Scientist: The target is large ribosomal subunit protein bL17, from unclassified Elusimicrobiota: MKTFAGRKLGRPTASRMMMLRNLATSLLQHEKIITTLPRAKELSRYAEKIITAAKGEVPVTARREVSGKVLNRDVQKKLFEVLVPRYSARSGGYTQIVRTGFRTGDSAPMALIRLIP

The starting antibody Fv is: VH: QVQLVQSGAEVKKPGASVKVSCKASGYTSTTFYLHWVRQAPGQGLEWMGRINVALDTKKYAPRLQDRVTMTRDTSTSTVYMELSSLRSEDTAVYYCARDTFFDPGFSYWGQGTTVTVSS VL: DVVMTQSPLSLPVTLGQPASISCKSSQSLVDSYGYSDVNWFQQRPGQSPRRLIYENSNRSSGVPDRFSGSGSGTDFTLKISRVEAEDVGVYYCMQETPKGTTFGQGTRLEIK

Predicted complex (target, then binder):
């Protein structure tokens, strides 16, 4: 991670990765969530990488990659047993982002992100 | 409990084809790999290939890729392995083995199918 | 193709003594996460292979704790701490990569 003035940003990156893991787990579990638009965009890329990894040819490697990103065992099972078959003919574009307005208080742009049916 | 049940023994002449089936029972999920492994009399194990049952993608051992075809029937949870242009050295016991994301590494094997190729 | 080479091919062992089987791959088996994995199987005469060890060091359910696996990269080992009569059979190592799956030649374990 690149720093300003030589400071290491590993702590913010670790926090960001935990946030992404939680959001991805929630998205895969509920198939739609509402979050800020910047988070939805980053989550879209992250979640699509997870689904692609779950299609991997070496099962143990695919499981390890998924296990590092999806925090709930039941959601991991859903990914391999329900979502992979659903997207067997699709090679990307597993998520959709729809803007939903602005959050009260700070006016943050908000979005719905969902898995394609 | 998961079981892999294979079709019965076959006797074939050189030049013919054989089609061996492997039926998974005990659950109906299609998210797994099925591998075929053969063993000639007195010899070691030889991997022939695999099929991803959910994605219908296949990988065959290079030595056999010209002669082996693997297919699946998801409605019956059955995978087929067809070996064509049979030779006497194809005489072997043919096994199917299951490989899944949560239990990888060939945790379940079929009972084996003996294929004898003789003139 | 990845070649898996086992040694020894024949392993006569006195009951109660340890046994060790080596498996070497022709190329590194390190995956994208830094793990290198080998599975070990036992085959008794007339039976299908039985998985003993998966992911290099994990014992399958019902496998006695006298069996252990270790190794990384290109060098892998199966150990039996005290051989029992029921351990007679042929042992195979196996690797799995996107290029395919290969087995070692097998090691026949016999009681002296």

Colleague: Every structure and outcome here is predicted, and none rests on a measurement.

Scientist: Numbering each chain sequentially, the first variant has VH A54Q, F101Y and P104L, plus VL Y33H. What happens?

Colleague: VH Ala54 grazes target Pro85 and Ser88, while VH Phe101 rests against target Pro59, Ala62 and Phe80. VH Pro104 meets target Val60, and VL Tyr33 target Glu65. The set is predicted to destabilize the complex. The new residues at VH 54, VH 104 and VL 33 add contact, but VH Tyr101 keeps only target Phe80, and VH Asp99 loses target Pro59. VH Leu104 now reaches that proline, perhaps crowding its neighbors.

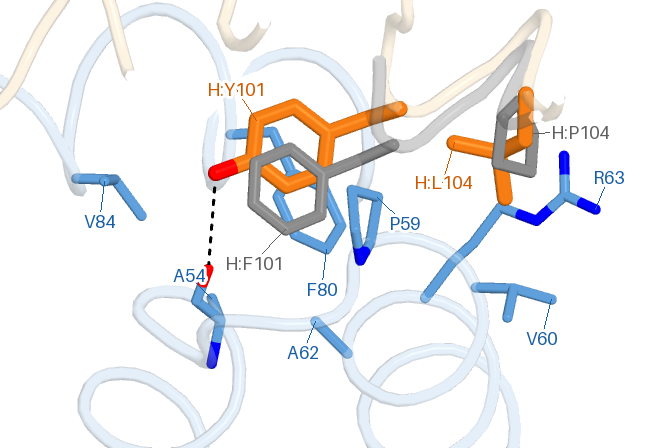
VH F101Y and P104L near target Pro59, Val60 and Phe80, with old side chains gray, new ones orange and target residues blue. Here and below, any dashes link polar atoms that lie close in one sampled model; only those that persist from model to model count as bonds in the text.

Scientist: What about VH D99L, F101E and F102L with VL P98L?

Colleague: VH Asp99 and Phe101 share target Pro59, VH Phe102 lies against target Arg73, Gln76, Lys77 and Phe80, and VL Pro98 meets target Val58. This is expected to be a far weaker binder than the start. No reliable pose emerges, possibly because both rings around target Phe80 are gone.

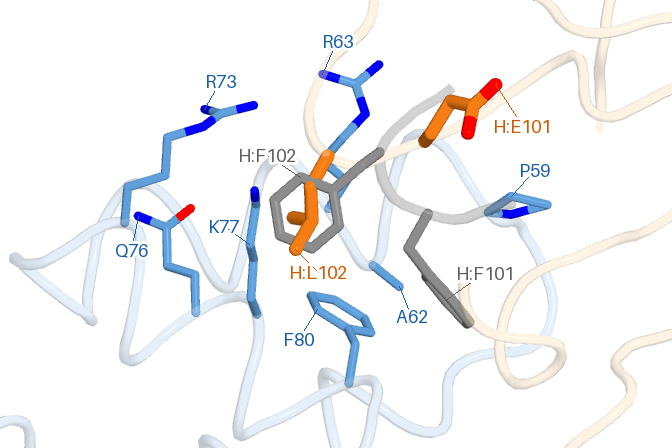
VH F102L and F101E with target Pro59, Lys77 and Phe80.

Scientist: And VH T31A alone?

Colleague: The threonine, in CDR-H1, touches target Phe80 and Glu81. Alanine is computed to be favorable, so this becomes the working design. It keeps only target Glu81, while VL Tyr33 picks up target Thr61. These contacts don't clearly explain the gain.

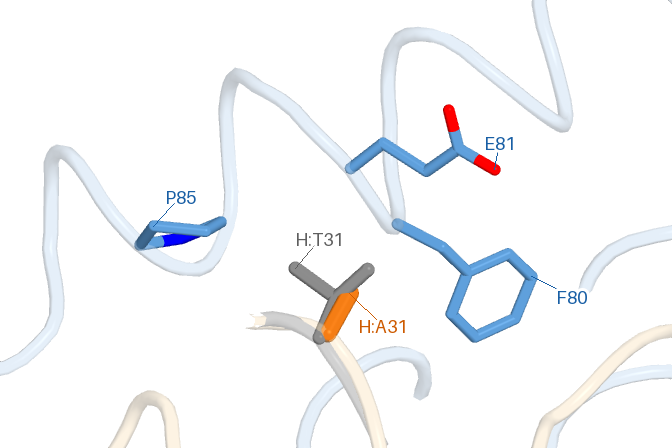
VH T31A beside target Phe80, Glu81 and Pro85.

Scientist: What if we add VH R50Y and F101E with VL D37G and E55L?

Colleague: Besides the VH Phe101 ring, these replace salt-bridging residues: VH Arg50 pairs with target Glu57, VL Asp37 with target Arg64, and VL Glu55 with target Arg63 and Arg64. The combination is expected to reduce affinity sharply. The binder can't be placed with confidence, and lost charge pairing and aromatic packing are both plausible causes.

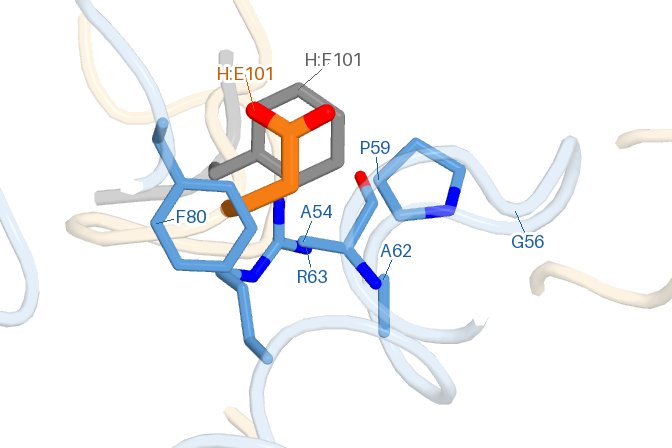
VH F101E among target Pro59, Ala62 and Phe80.

Scientist: How do VH R50Y and L55R fare with VL E55R?

Colleague: VH Arg50 and VL Glu55 form those salt bridges, and VH Leu55 nestles against target Lys55, Val84 and Ser88. The variant is computed to be highly unfavorable, with no dependable pose. Putting arginine opposite the target's arginines probably causes repulsion, though its share isn't isolated.

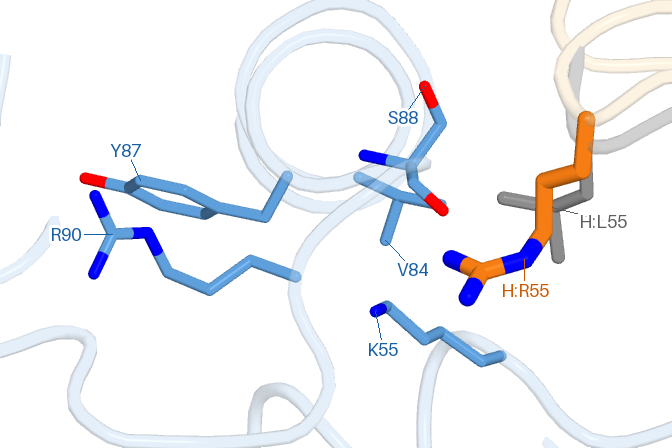
VH L55R, overlaid on the working design's pose, near target Lys55, Val84 and Ser88.

Scientist: What comes of VH A31R and Y33N?

Colleague: VH Ala31 touches target Glu81. VH Tyr33 lies against target Glu57 and Pro59 and hydrogen-bonds to the target's Gly56 backbone. The pair is predicted to destabilize the complex greatly, and the new contacts are uncertain. Arginine may be too bulky here, or asparagine too polar beside target Pro59.

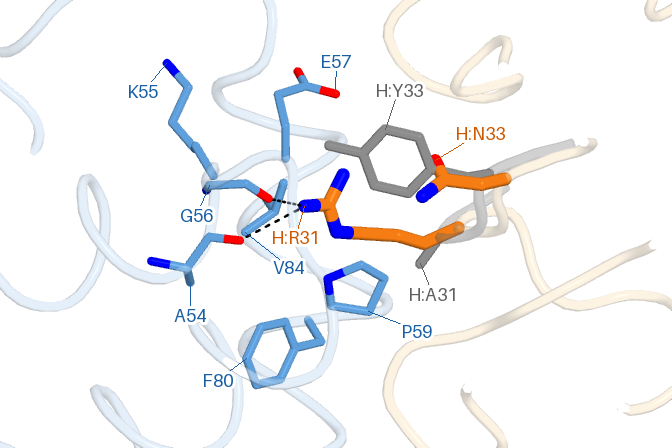
VH A31R and Y33N with target Gly56, Glu57, Pro59 and Phe80.

Scientist: And VH F101Y paired with VL Y33F?

Colleague: VH Phe101 still meets target Pro59, Ala62 and Phe80, while VL Tyr33 touches target Thr61 and hydrogen-bonds to target Glu65. These changes are expected to enhance affinity, and both join the working design. VH Tyr101 keeps its packing, with VH Pro104 intact this time, and its backbone hydrogen-bonds to target Arg63. VL Phe33 gives up its hydrogen bond but lies against target Arg64 and Glu65. Either ring may be better seated.

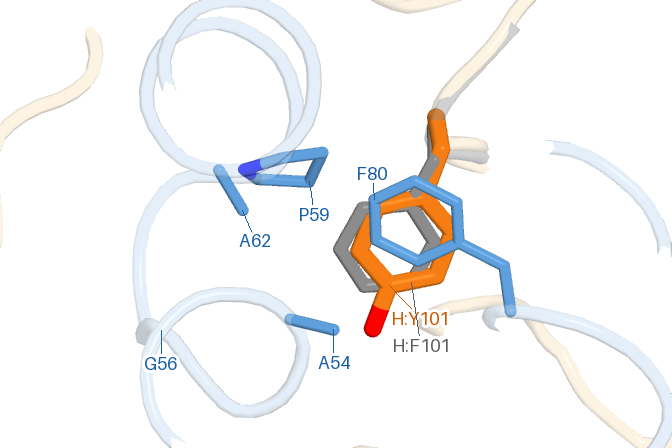
VH F101Y beside target Pro59, Ala62 and Phe80.

Scientist: What does VL P98L do by itself?

Colleague: This CDR-L3 proline contacts target Val58. Predicted affinity is about the same, so the change isn't kept. Leucine also reaches target Glu57, which trades packing with VH Tyr33 for VH Arg50. Either nonpolar side chain seems adequate.

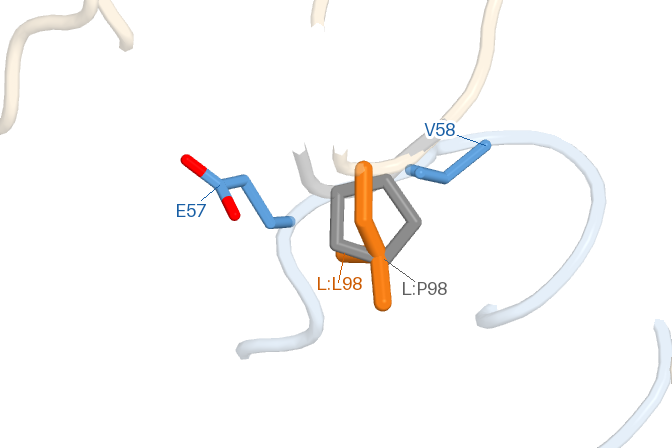
VL P98L next to target Glu57 and Val58.

Scientist: How about VH L34M and D103S with VL S32K and T97N?

Colleague: VL Thr97 brushes target Val58, and the others have no lasting contact. The set is computed to be roughly neutral, and the working design stands. VL Lys32 forms a salt bridge with target Glu65, while the rest stay peripheral, which may be why little shifts.

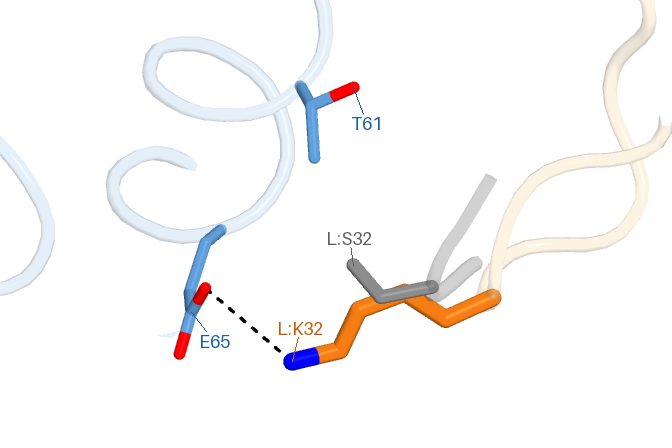
VL S32K with target Thr61 and Glu65.

Scientist: And VH T100S and F106M with VL T97N?

Colleague: VH Thr100 skims target Pro59, VL Thr97 skims target Val58, and VH Phe106 has no stable target partner. Expected affinity hardly moves, so none is adopted. The replacements are just as marginal to the interface, which likely explains it.

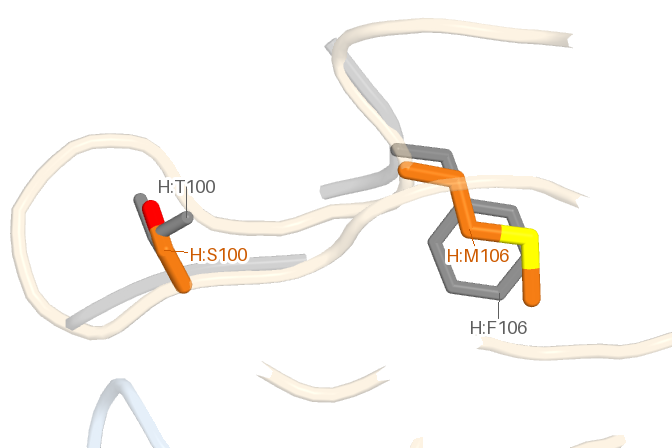
VH T100S and F106M, with no target residue near enough to draw.

Scientist: What follows from VH Y33A and T100S with VL S36T and P98L?

Colleague: VH Tyr33 now hydrogen-bonds to the backbone of target Gly56 and Glu57 and covers target Pro59, which VH Thr100 grazes. VL Ser36 lacks steady contact, and VL Pro98 meets target Val58. The variant is predicted to stabilize the complex and becomes the working design. VH Ala33 retains target Pro59, and VH Asn52 gains a hydrogen bond to the target's Glu57 backbone. However, VH Ala54 loses target Pro85, and VL Glu55 loses target Val60 and Arg63. Removing the large ring may let the target loop settle differently, but no single change can be credited.

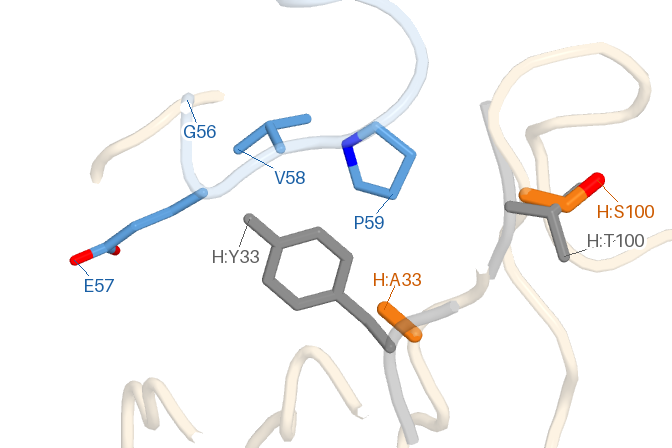
VH Y33A and T100S along target Gly56, Glu57, Val58 and Pro59.

Scientist: What about VH Y101E and P104I with VL F33H and E55G?

Colleague: VH Tyr101 engages target Pro59, Ala62, Arg63 and Phe80, and VH Pro104 target Val60. VL Phe33 lies on target Arg64 and Glu65, and VL Glu55 pairs with that arginine. A much weaker binder is expected, with no trustworthy pose. As in the other variants with glutamate at VH 101, a charge facing a nonpolar patch may contribute.

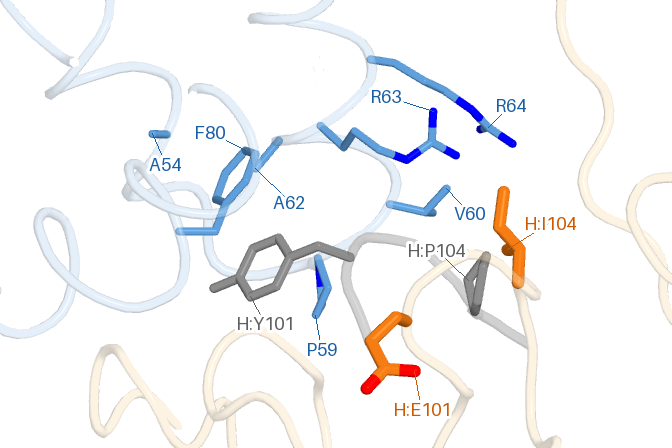
VH Y101E and P104I, overlaid on the working design's pose, near target Pro59, Val60 and Phe80.

Scientist: And VL S32K on its own?

Colleague: The serine has no persistent target contact. The change is computed to make little difference and is left out. The salt bridge to target Glu65 appears again, perhaps only repaying the cost of taking both charges partly out of water.

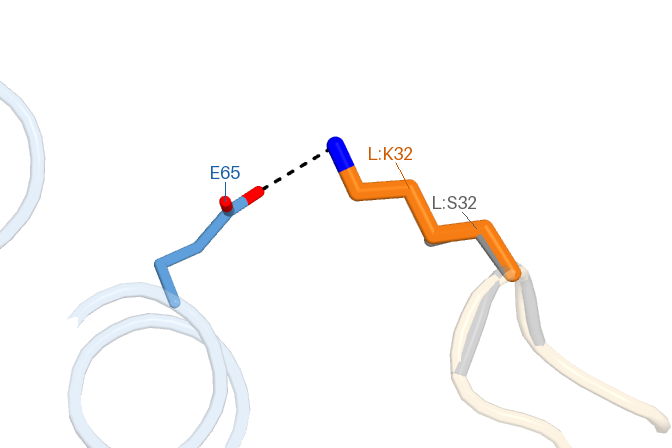
VL S32K beside target Glu65.

Scientist: How does VH N52H do with VL V38L and E96L?

Colleague: VH Asn52 hydrogen-bonds to the target's Glu57 backbone, VL Val38 has no regular contact, and VL Glu96 brushes target Val58. Together the changes are expected to enhance affinity, and they are kept. VH His52 only grazes target Gly56, Glu57 and Pro59, and neither leucine adds contact. Target Glu81 leaves VH Ala31 and hydrogen-bonds to VH Tyr27 and, through its own backbone, to VH Ser29. The benefit may therefore be indirect, through a shift in CDR-H1.

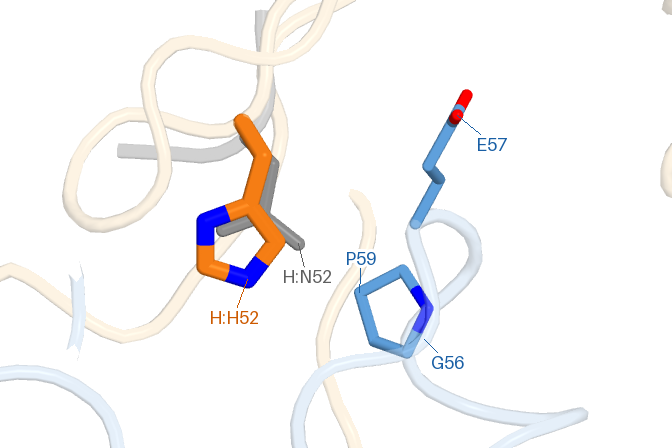
VH N52H near target Gly56, Glu57 and Pro59.

Scientist: Which design is best overall?

Colleague: This last one, which is expected to be a far stronger binder than the start. It carries VH T31A, Y33A, N52H, T100S and F101Y, with VL Y33F, S36T, V38L, E96L and P98L: VH: QVQLVQSGAEVKKPGASVKVSCKASGYTSTAFALHWVRQAPGQGLEWMGRIHVALDTKKYAPRLQDRVTMTRDTSTSTVYMELSSLRSEDTAVYYCARDSYFDPGFSYWGQGTTVTVSS VL: DVVMTQSPLSLPVTLGQPASISCKSSQSLVDSFGYTDLNWFQQRPGQSPRRLIYENSNRSSGVPDRFSGSGSGTDFTLKISRVEAEDVGVYYCMQLTLKGTTFGQGTRLEIK

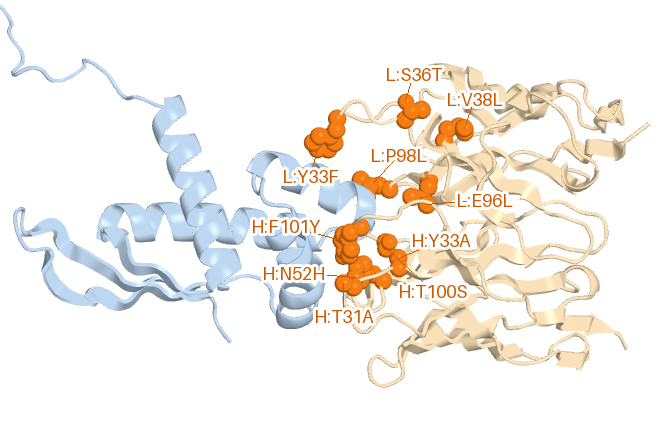
The final complex, with the target pale blue, the binder pale orange and side chains that differ from the start as orange spheres.

Scientist: So what does this target want from a binder?

Colleague: The predictions favor aromatic rings at VH 101 and 102 around target Phe80, with VH Pro104 on target Val60 and nonpolar VH Leu55 by target Val84. They also favor matched charges: VH Arg50 opposite target Glu57, and VL Asp31, Asp37 and Glu55 around target Arg64, flanked by VL Phe33 and Tyr35. Small side chains suit VH 31 and, in combination, VH 33, while VH Tyr27 and Ser29 offer hydrogen bonds to target Glu81. VL 98 accepts proline or leucine, and an extra salt bridge from VL 32 brings no clear benefit.

They disfavor variants that strip the CDR-H3 rings, remove or reverse the paired charges, or combine arginine at VH 31 with asparagine at VH 33. Those changes all come in groups, so their individual costs remain uncertain.